Tuning a nanobody against an Fe2OG dioxygenase domain

The target is an Fe2OG dioxygenase domain-containing protein, and the sequence here may be just one domain of it. The site consists mostly of helical surface, where hydrophobic side chains lie among charged ones, along with neighboring loops.

Target sequence: MLLATRFAGATRHPSPLVELWSMPGFLDPGECDILMRYIDANRRPSQIAYGAADARTSETCAFDPAAPVVQLLDLRLSLLLGIAPTLGEPIQGQRYGQGQEYRLHHDYFEPHHPDAGTHASRCGNRTWTAMIYLNEPEEGGETHFAYLEEAFIPRQGTILCWNNIGADGRANRYTLHAGRPVTRGSKYIVTKWYRERDWAGTSPAAGAPRPARRHSGKRRR

Starting nanobody (VHH): QVQLQESGGGLVQPGGSLRLSCAASGDILEILLMGWYRQAPGHQRELVAVKITSDRTYYTESVKGRFTISRDNARKMVYLQMNSLKPEDTAVYYCNALILLRRGGRDVIGNYWGQGTQVTVSS

Folding the sequences together gives this model.
Amino acid sequence: MLLATRFAGATRHPSPLVELWSMPGFLDPGECDILMRYIDANRRPSQIAYGAADARTSETCAFDPAAPVVQLLDLRLSLLLGIAPTLGEPIQGQRYGQGQEYRLHHDYFEPHHPDAGTHASRCGNRTWTAMIYLNEPEEGGETHFAYLEEAFIPRQGTILCWNNIGADGRANRYTLHAGRPVTRGSKYIVTKWYRERDWAGTSPAAGAPRPARRHSGKRRR
Amino acid sequence: QVQLQESGGGLVQPGGSLRLSCAASGDILEILLMGWYRQAPGHQRELVAVKITSDRTYYTESVKGRFTISRDNARKMVYLQMNSLKPEDTAVYYCNALILLRRGGRDVIGNYWGQGTQVTVSS
Repeated sequence: MLLATRFAGATRHPSPLVELWSMPGFLDPGECDILMRYIDANRRPSQIAYGAADARTSETCAFDPAAPVVQLLDLRLSLLLGIAPTLGEPIQGQRYGQGQEYRLHHDYFEPHHPDAGTHASRCGNRTWTAMIYLNEPEEGGETHFAYLEEAFIPRQGTILCWNNIGADGRANRYTLHAGRPVTRGSKYIVTKWYRERDWAGTSPAAGAPRPARRHSGKRRR
Repeated sequence: QVQLQESGGGLVQPGGSLRLSCAASGDILEILLMGWYRQAPGHQRELVAVKITSDRTYYTESVKGRFTISRDNARKMVYLQMNSLKPEDTAVYYCNALILLRRGGRDVIGNYWGQGTQVTVSS
């Protein structure tokens, strides 16, 4: 176990283009089973923020945020990513049946898209995605990152986390990815999208502001 | 339809013990998990302990080693054994369950709460 407070026990993908972390066994099989059964009982056709209606053909479950399995998951995600649960959208569950997919997309809202301002104005843009596989489909369902030339095979209980916004505060285009079609069986996942500001409202004002004194290594050449 | 009823609360001295019980009743197909939350005056409701159907059990840090959650699935009961009680444990304790039930020919999962039982730890 490394001593870093964020992503303790997780493995960083070696690409410099995306801060992509993975950890097998983030959820155990019993936790995954409860979440899958919750999804099965409460799912409905997925929606997308903008773009072609058939780009995302899965089914979505909006969990009750007061359910203990959801609260425990939020706490564990917060400990892993170092981000408060309220700086994110409510956790969603998704199911992909045979033939269903989520075509190439970014999770962040496009800075100059005509409709992006509507989705970003509430709580800012999406900063991080945490995605957990709840099962392993018989075939297909990989998470494919186009610029990494990497497809992640679903493994029950494995989490993936990636930075939609780079350290410079700009949208990270290298996070372009797809949920490949499930060709046999089904795929269940949960997703948490973190935001720049509190989902439930505006972040509380910090105490007395401290002037930011930059020690930055800005070098002119 | 579905009811959760807590019992076993009361007044106890510091260092003492209480055992809370919660009975689930109604048209229940399966209880997926059960747990305990608590709410002290002026505080938000907080998770105390959860018994998942698997072998995983969660306790909030302040109660680890002192509280034990257990389930009796046949009787649809969950228990919270509270030992070495402290004044900080004073709260209303709520039973919570995620429950599968049949409604209109379809399976439905809902999150249910009991009415609460007062625990007071005071000299």

Residues are numbered sequentially along each chain, not by an antibody scheme. Every structure and binding effect described here is computed, and none has been measured. A script chooses the mutations and applies them to the best design so far, called the working design. CDR1, CDR2 and CDR3 are the nanobody's variable loops.

1. What does L33A/I109V do? Binder Leu33 in CDR1 rests on target Ile34 and Pro68, while Ile109 in CDR3 meets target Arg37, Tyr38 and Ala41. Prediction: the variant is expected to be a stronger binder and becomes the working design. Ala33 keeps only Pro68, and Val109 gives up Arg37 but gains a backbone hydrogen bond to target Asn42. Binder Leu32 and Ile52 now reach target Ile34 and Val69, respectively, while some framework contacts disappear. The smaller side chains may together let the loops settle closer.

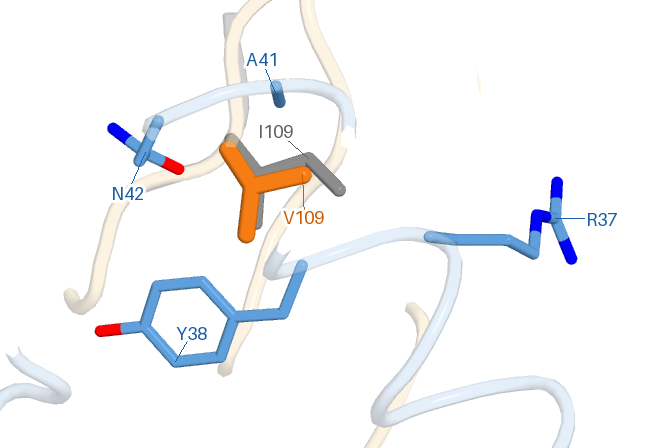
I109V, with the old side chain in gray, the new one in orange, and target Arg37, Tyr38, Ala41 and Asn42 in blue. Only one of the repeated predictions is pictured each time, with dashes for its possible hydrogen bonds; the discussion ignores those that don't recur across predictions.

2. How does V109Q fare? Binder Val109 lies against target Tyr38 and Ala41, its backbone bonded to Asn42. Prediction: this variant is predicted to bind far worse. The nanobody shifts, and Gln109 touches target Arg37 and Tyr38 but loses Ala41 and the hydrogen bond. A longer, polar side chain probably suits this hydrophobic spot poorly.

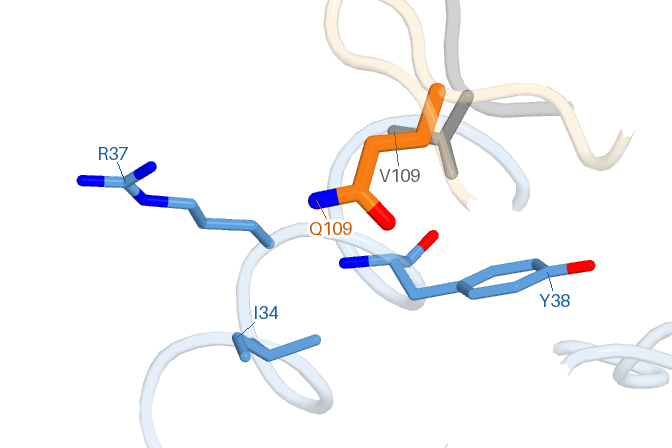
V109Q beside target Ile34, Arg37 and Tyr38, with the old binder overlaid on the new pose.

3. What about N96E/L98F in CDR3? Binder Asn96 contacts target Pro68, and Leu98 contacts target Tyr38. Prediction: a much weaker binder is expected. No reliable pose emerges, so the new contacts are unknown. A buried charge or an oversized ring could be responsible.

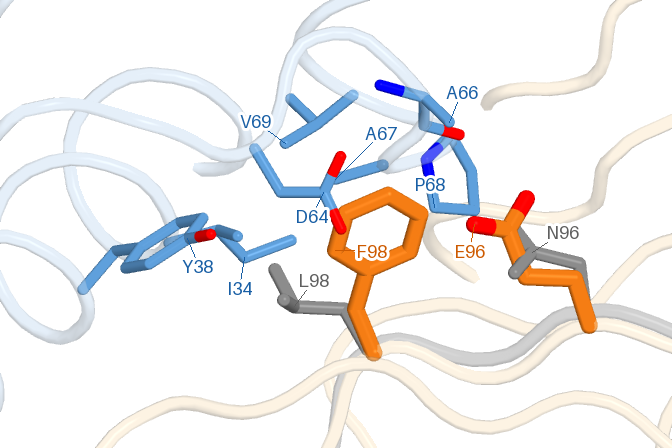
N96E/L98F laid onto the earlier pose, near target Ile34, Tyr38, Asp64 and Pro68.

4. What happens with L98I alone? This rearranges the atoms of the binder leucine that leans on target Tyr38. Prediction: the variant is predicted to bind much worse, again without a trustworthy pose. Isoleucine is similarly hydrophobic but branches nearer the backbone, suggesting that shape matters here.

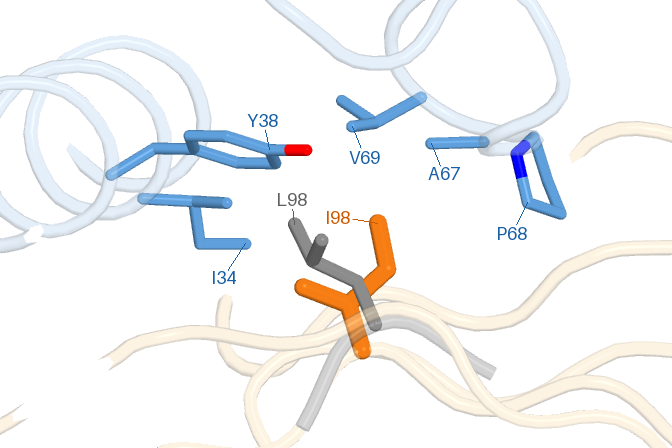
L98I among target Ile34, Tyr38, Ala67, Pro68 and Val69.

5. What follows from E30D/R106S? Binder Glu30 in CDR1 forms a salt bridge with target Arg37, and Arg106 in CDR3 grazes target Ala41. Prediction: the result is expected to be a weaker binder. Asp30 keeps the salt bridge, but the pose moves and Ser106 makes no lasting contact. The shorter acid may pull the loop inward, though either mutation could carry the cost.

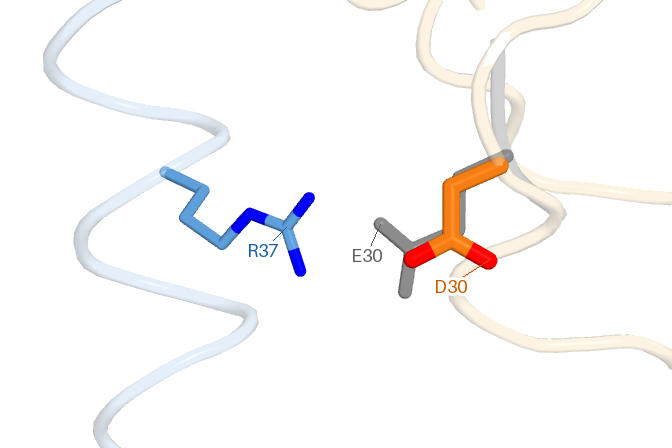
E30D next to target Arg37.

6. How does I52Y/Y58W play out in CDR2? Binder Ile52 touches target Val69, and Tyr58 covers target Leu72 and Leu75. Prediction: it is predicted to bind about as well, and the working design stays. In a shifted pose, Tyr52 adds target Ile34 while Trp58 loses Leu75. Gains and losses, here and elsewhere, may cancel.

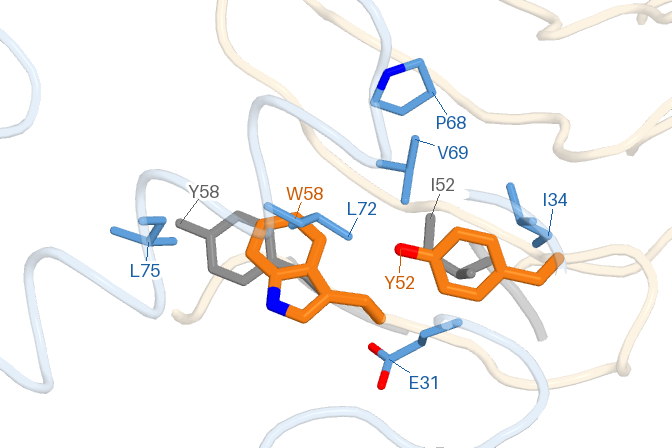
I52Y/Y58W with target Ile34, Val69, Leu72 and Leu75.

7. What does L32Y do? Binder Leu32 in CDR1 sits against target Ile34. Prediction: the variant is expected to be a far weaker binder. It cannot be placed on the target with confidence, but a plausible reason is that the rigid ring does not fit where leucine does.

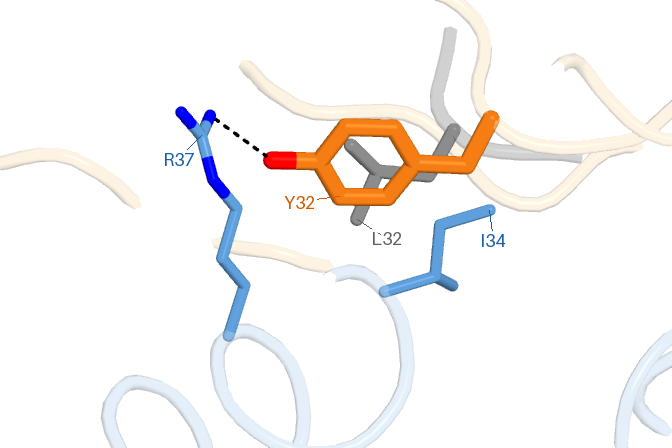
L32Y near target Ile34 and Arg37.

8. And T57I? Binder Thr57 in CDR2 has no consistent contact with the target. Prediction: this variant is predicted to bind better and is carried forward. Ile57 has no steady partner either, but binder Val50 gains target Leu72 and binder Ile52 gains target Pro68. The effect looks indirect, perhaps a change in how CDR2 sits.

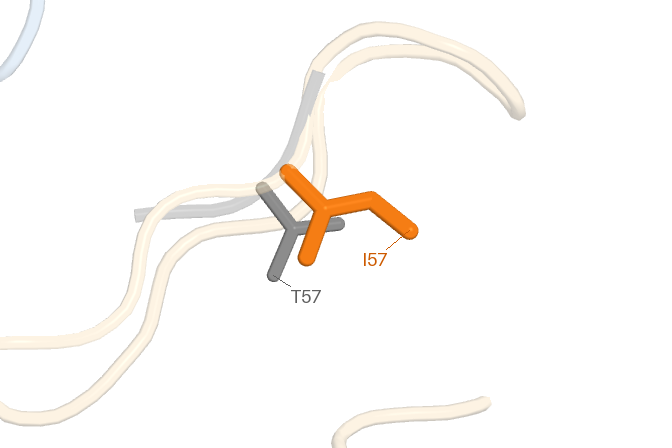
T57I, with no target residue close enough to draw.

9. What comes of R56Y? Binder Arg56 in CDR2 forms a salt bridge with target Glu31 and touches Leu72, while lying near the like charge of target Arg76. Prediction: a much weaker binder is expected. Tyr56 contacts Leu72 and Arg76, but the bridge is gone, the pose moves, and binder Ala33 and Ile52 leave target Pro68. Pairing with Glu31 seems to outweigh any repulsion from Arg76.

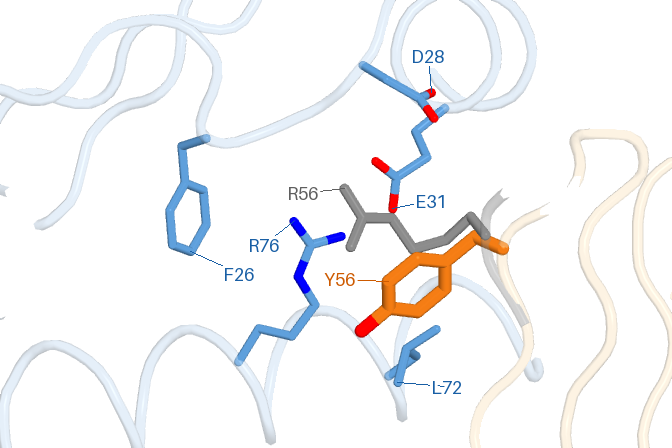
R56Y among target Asp28, Glu31, Leu72 and Arg76.

10. How does L32I compare? The binder's leucine here meets target Ile34. Prediction: the variant is predicted to bind far worse. Ile32 still reaches Ile34, but binder Ala33 loses target Pro68 and binder Val50 loses target Leu72. Taken with L32Y, this suggests that leucine's particular shape helps seat the surrounding residues.

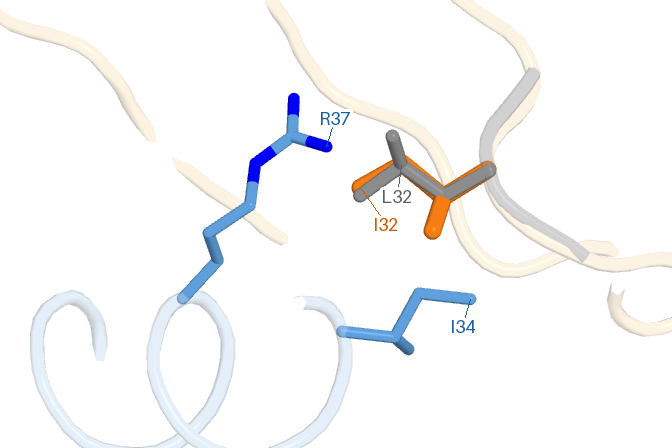
L32I beside target Ile34 and Arg37, with the old binder overlaid on the new pose.

11. What is the effect of R56K/L98F? Binder Arg56 pairs with target Glu31, and Leu98 rests on target Tyr38. Prediction: this is expected to be a far weaker binder, with no dependable pose. Every variant replacing Leu98 has fared badly, which casts suspicion on Phe98 and leaves lysine's own effect unknown.

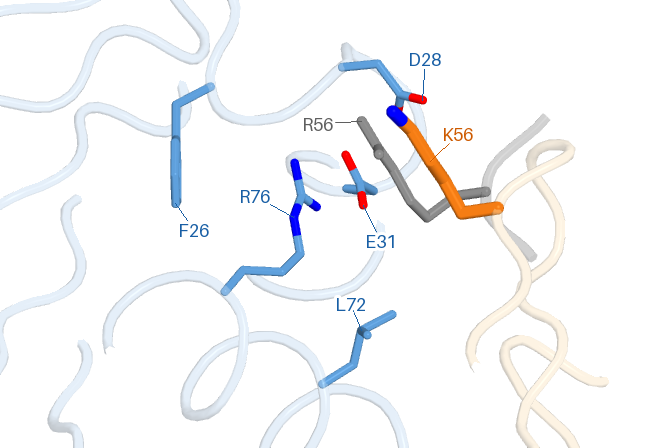
R56K near target Asp28, Glu31, Leu72 and Arg76.

12. What about S54E/G110D? Neither binder Ser54 in CDR2 nor Gly110 in CDR3 touches the target consistently. Prediction: the variant is predicted to bind better, and both mutations join the working design. Neither new residue makes a steady contact, so contacts do not explain the gain. Longer-range electrostatics or altered loop flexibility might contribute.

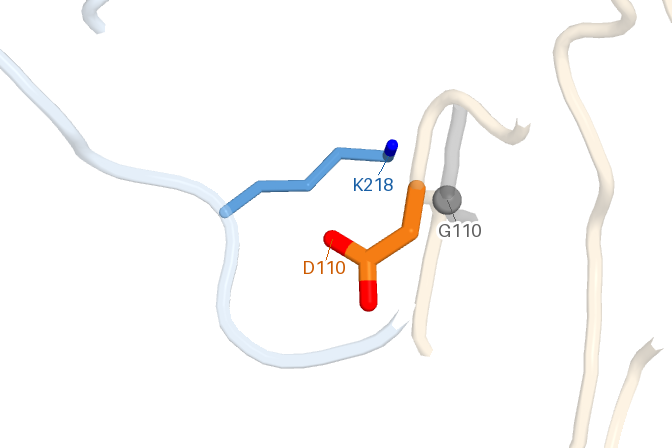
G110D and target Lys218, with the old binder overlaid on the new pose.

13. How does V109R/Y112S fare? Binder Val109 engages target Tyr38, Ala41 and Asn42, while Tyr112, also in CDR3, has no regular target partner. Prediction: it is expected to be a much weaker binder. Neither new residue holds on to the target, the pose changes, and binder Asn111 loses its packing against target Asp64 and Ala67. Arginine may be too long and charged for this spot, although Y112S could also matter.

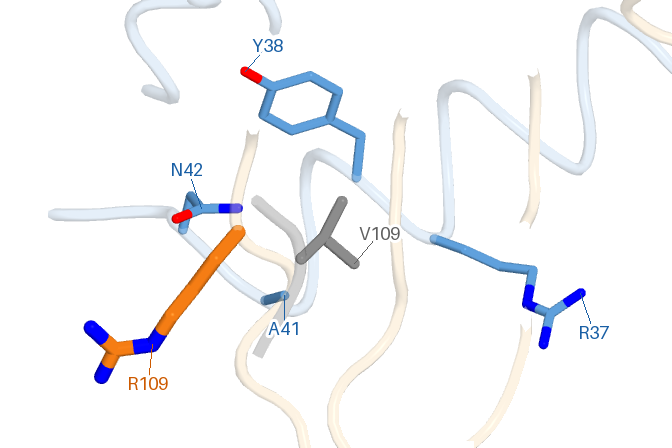
V109R with target Arg37, Tyr38, Ala41 and Asn42.

14. What does V109W/Y112T do? It replaces the same binder pair, the valine on target Tyr38 and Ala41 and the unengaged tyrosine. Prediction: this variant is predicted to bind far worse, and its placement is uncertain. Tryptophan may be too bulky, but losing Tyr112 again clouds the interpretation.

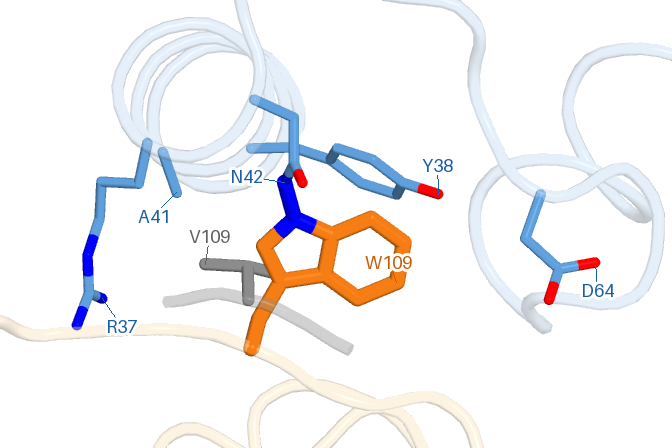
V109W near target Arg37, Tyr38, Ala41, Asn42 and Asp64.

15. What happens with T53N/D107S? Binder Thr53 in CDR2 hydrogen-bonds to target Asp28 and lies against Gly30, while Asp107 in CDR3 brushes target Ala41. Prediction: a weaker binder is expected. Asn53 only skims Asp28 and Gly30, and Ser107 remains peripheral. The lost hydrogen bond is a plausible cause, though neither mutation is tested alone.

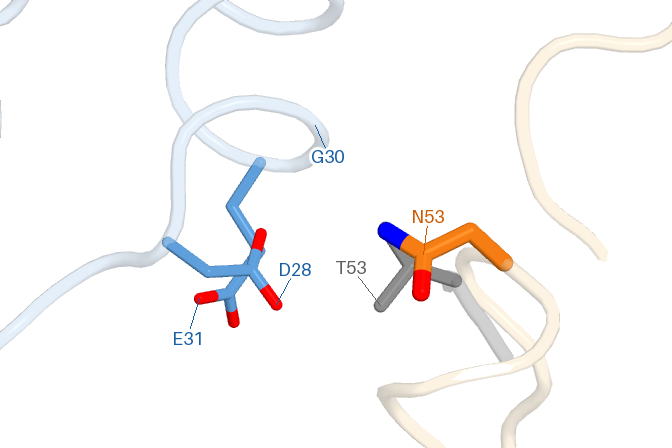
T53N beside target Asp28, Gly30 and Glu31.

16. And D55R/D110H? Binder Asp55 in CDR2 just reaches target Asp28, and Asp110 has no stable target contact. Prediction: the variant is predicted to bind about the same and is not kept. Contacts at both positions are unchanged, and neither acid appears essential.

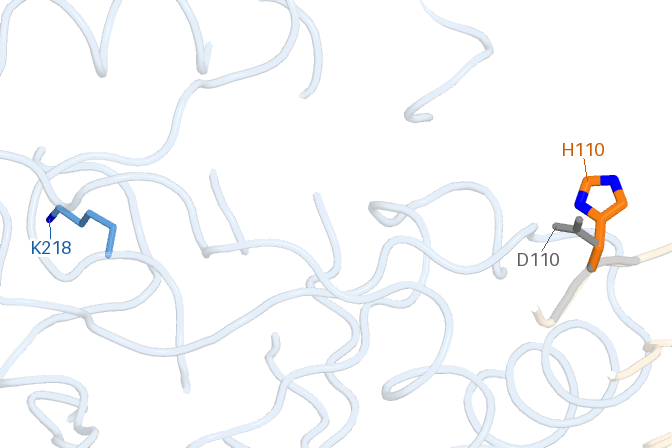
D110H with target Lys218.

17. What does V109I, restoring the starting residue, do? Binder Val109 contacts target Tyr38 and Ala41, with its backbone bonded to Asn42. Prediction: it is expected to be an about equally strong binder, so valine stays. Ile109 keeps these interactions and adds target Arg37. Both side chains seem to fit, hinting that L33A drove the first variant's gain, although the design has changed since.

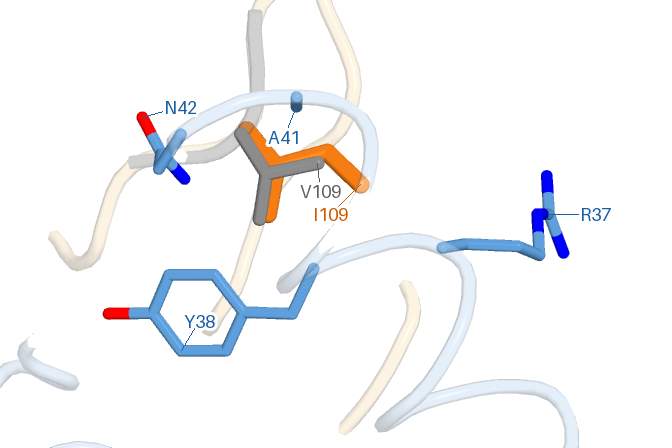
V109I with target Arg37, Tyr38, Ala41 and Asn42.

The best design overall carries L33A/S54E/T57I/I109V/G110D. It is predicted to bind far better than the starting nanobody, and its interface is modelled with confidence.

Final sequence: QVQLQESGGGLVQPGGSLRLSCAASGDILEILAMGWYRQAPGHQRELVAVKITEDRIYYTESVKGRFTISRDNARKMVYLQMNSLKPEDTAVYYCNALILLRRGGRDVVDNYWGQGTQVTVSS

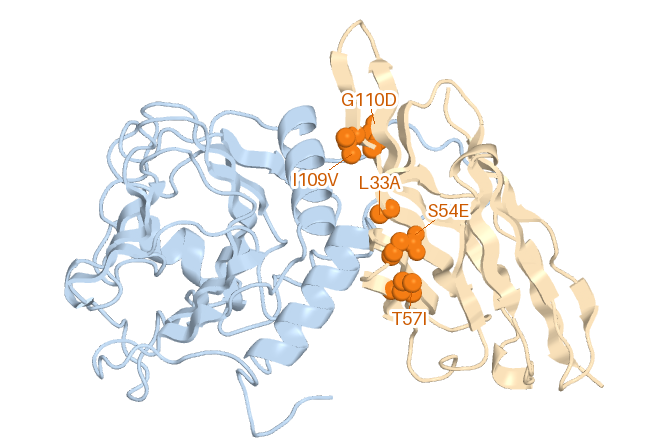
The final complex, with the target in pale blue, the binder in pale orange and the side chains that differ from the start as orange spheres.

What does this target want from a binder? The predictions favor closely fitted hydrophobic contacts: leucine at binder position 32 against target Ile34, leucine at 98 against target Tyr38, and valine or isoleucine at 109 against target Tyr38 and Ala41. Binder Ala33, Val50, Ile52 and Asn96 gather around target Pro68, while binder Tyr58 covers target Leu72 and Leu75. Larger aromatics at 52 and 58 are tolerated together.

Around that center, the favored design has complementary polar groups. Binder Glu30 and Arg56 form salt bridges with target Arg37 and Glu31, and binder Thr53 and Asn111 hydrogen-bond to target Asp28 and Asp64, respectively. Positions without direct contacts also count, as the predictions favor binder Ile57 and the Glu54/Asp110 pair.

The predictions argue against replacing binder Leu32 or Leu98, even with isoleucine, against trading Arg56 for tyrosine, and against glutamine, and probably other long or bulky side chains, at 109.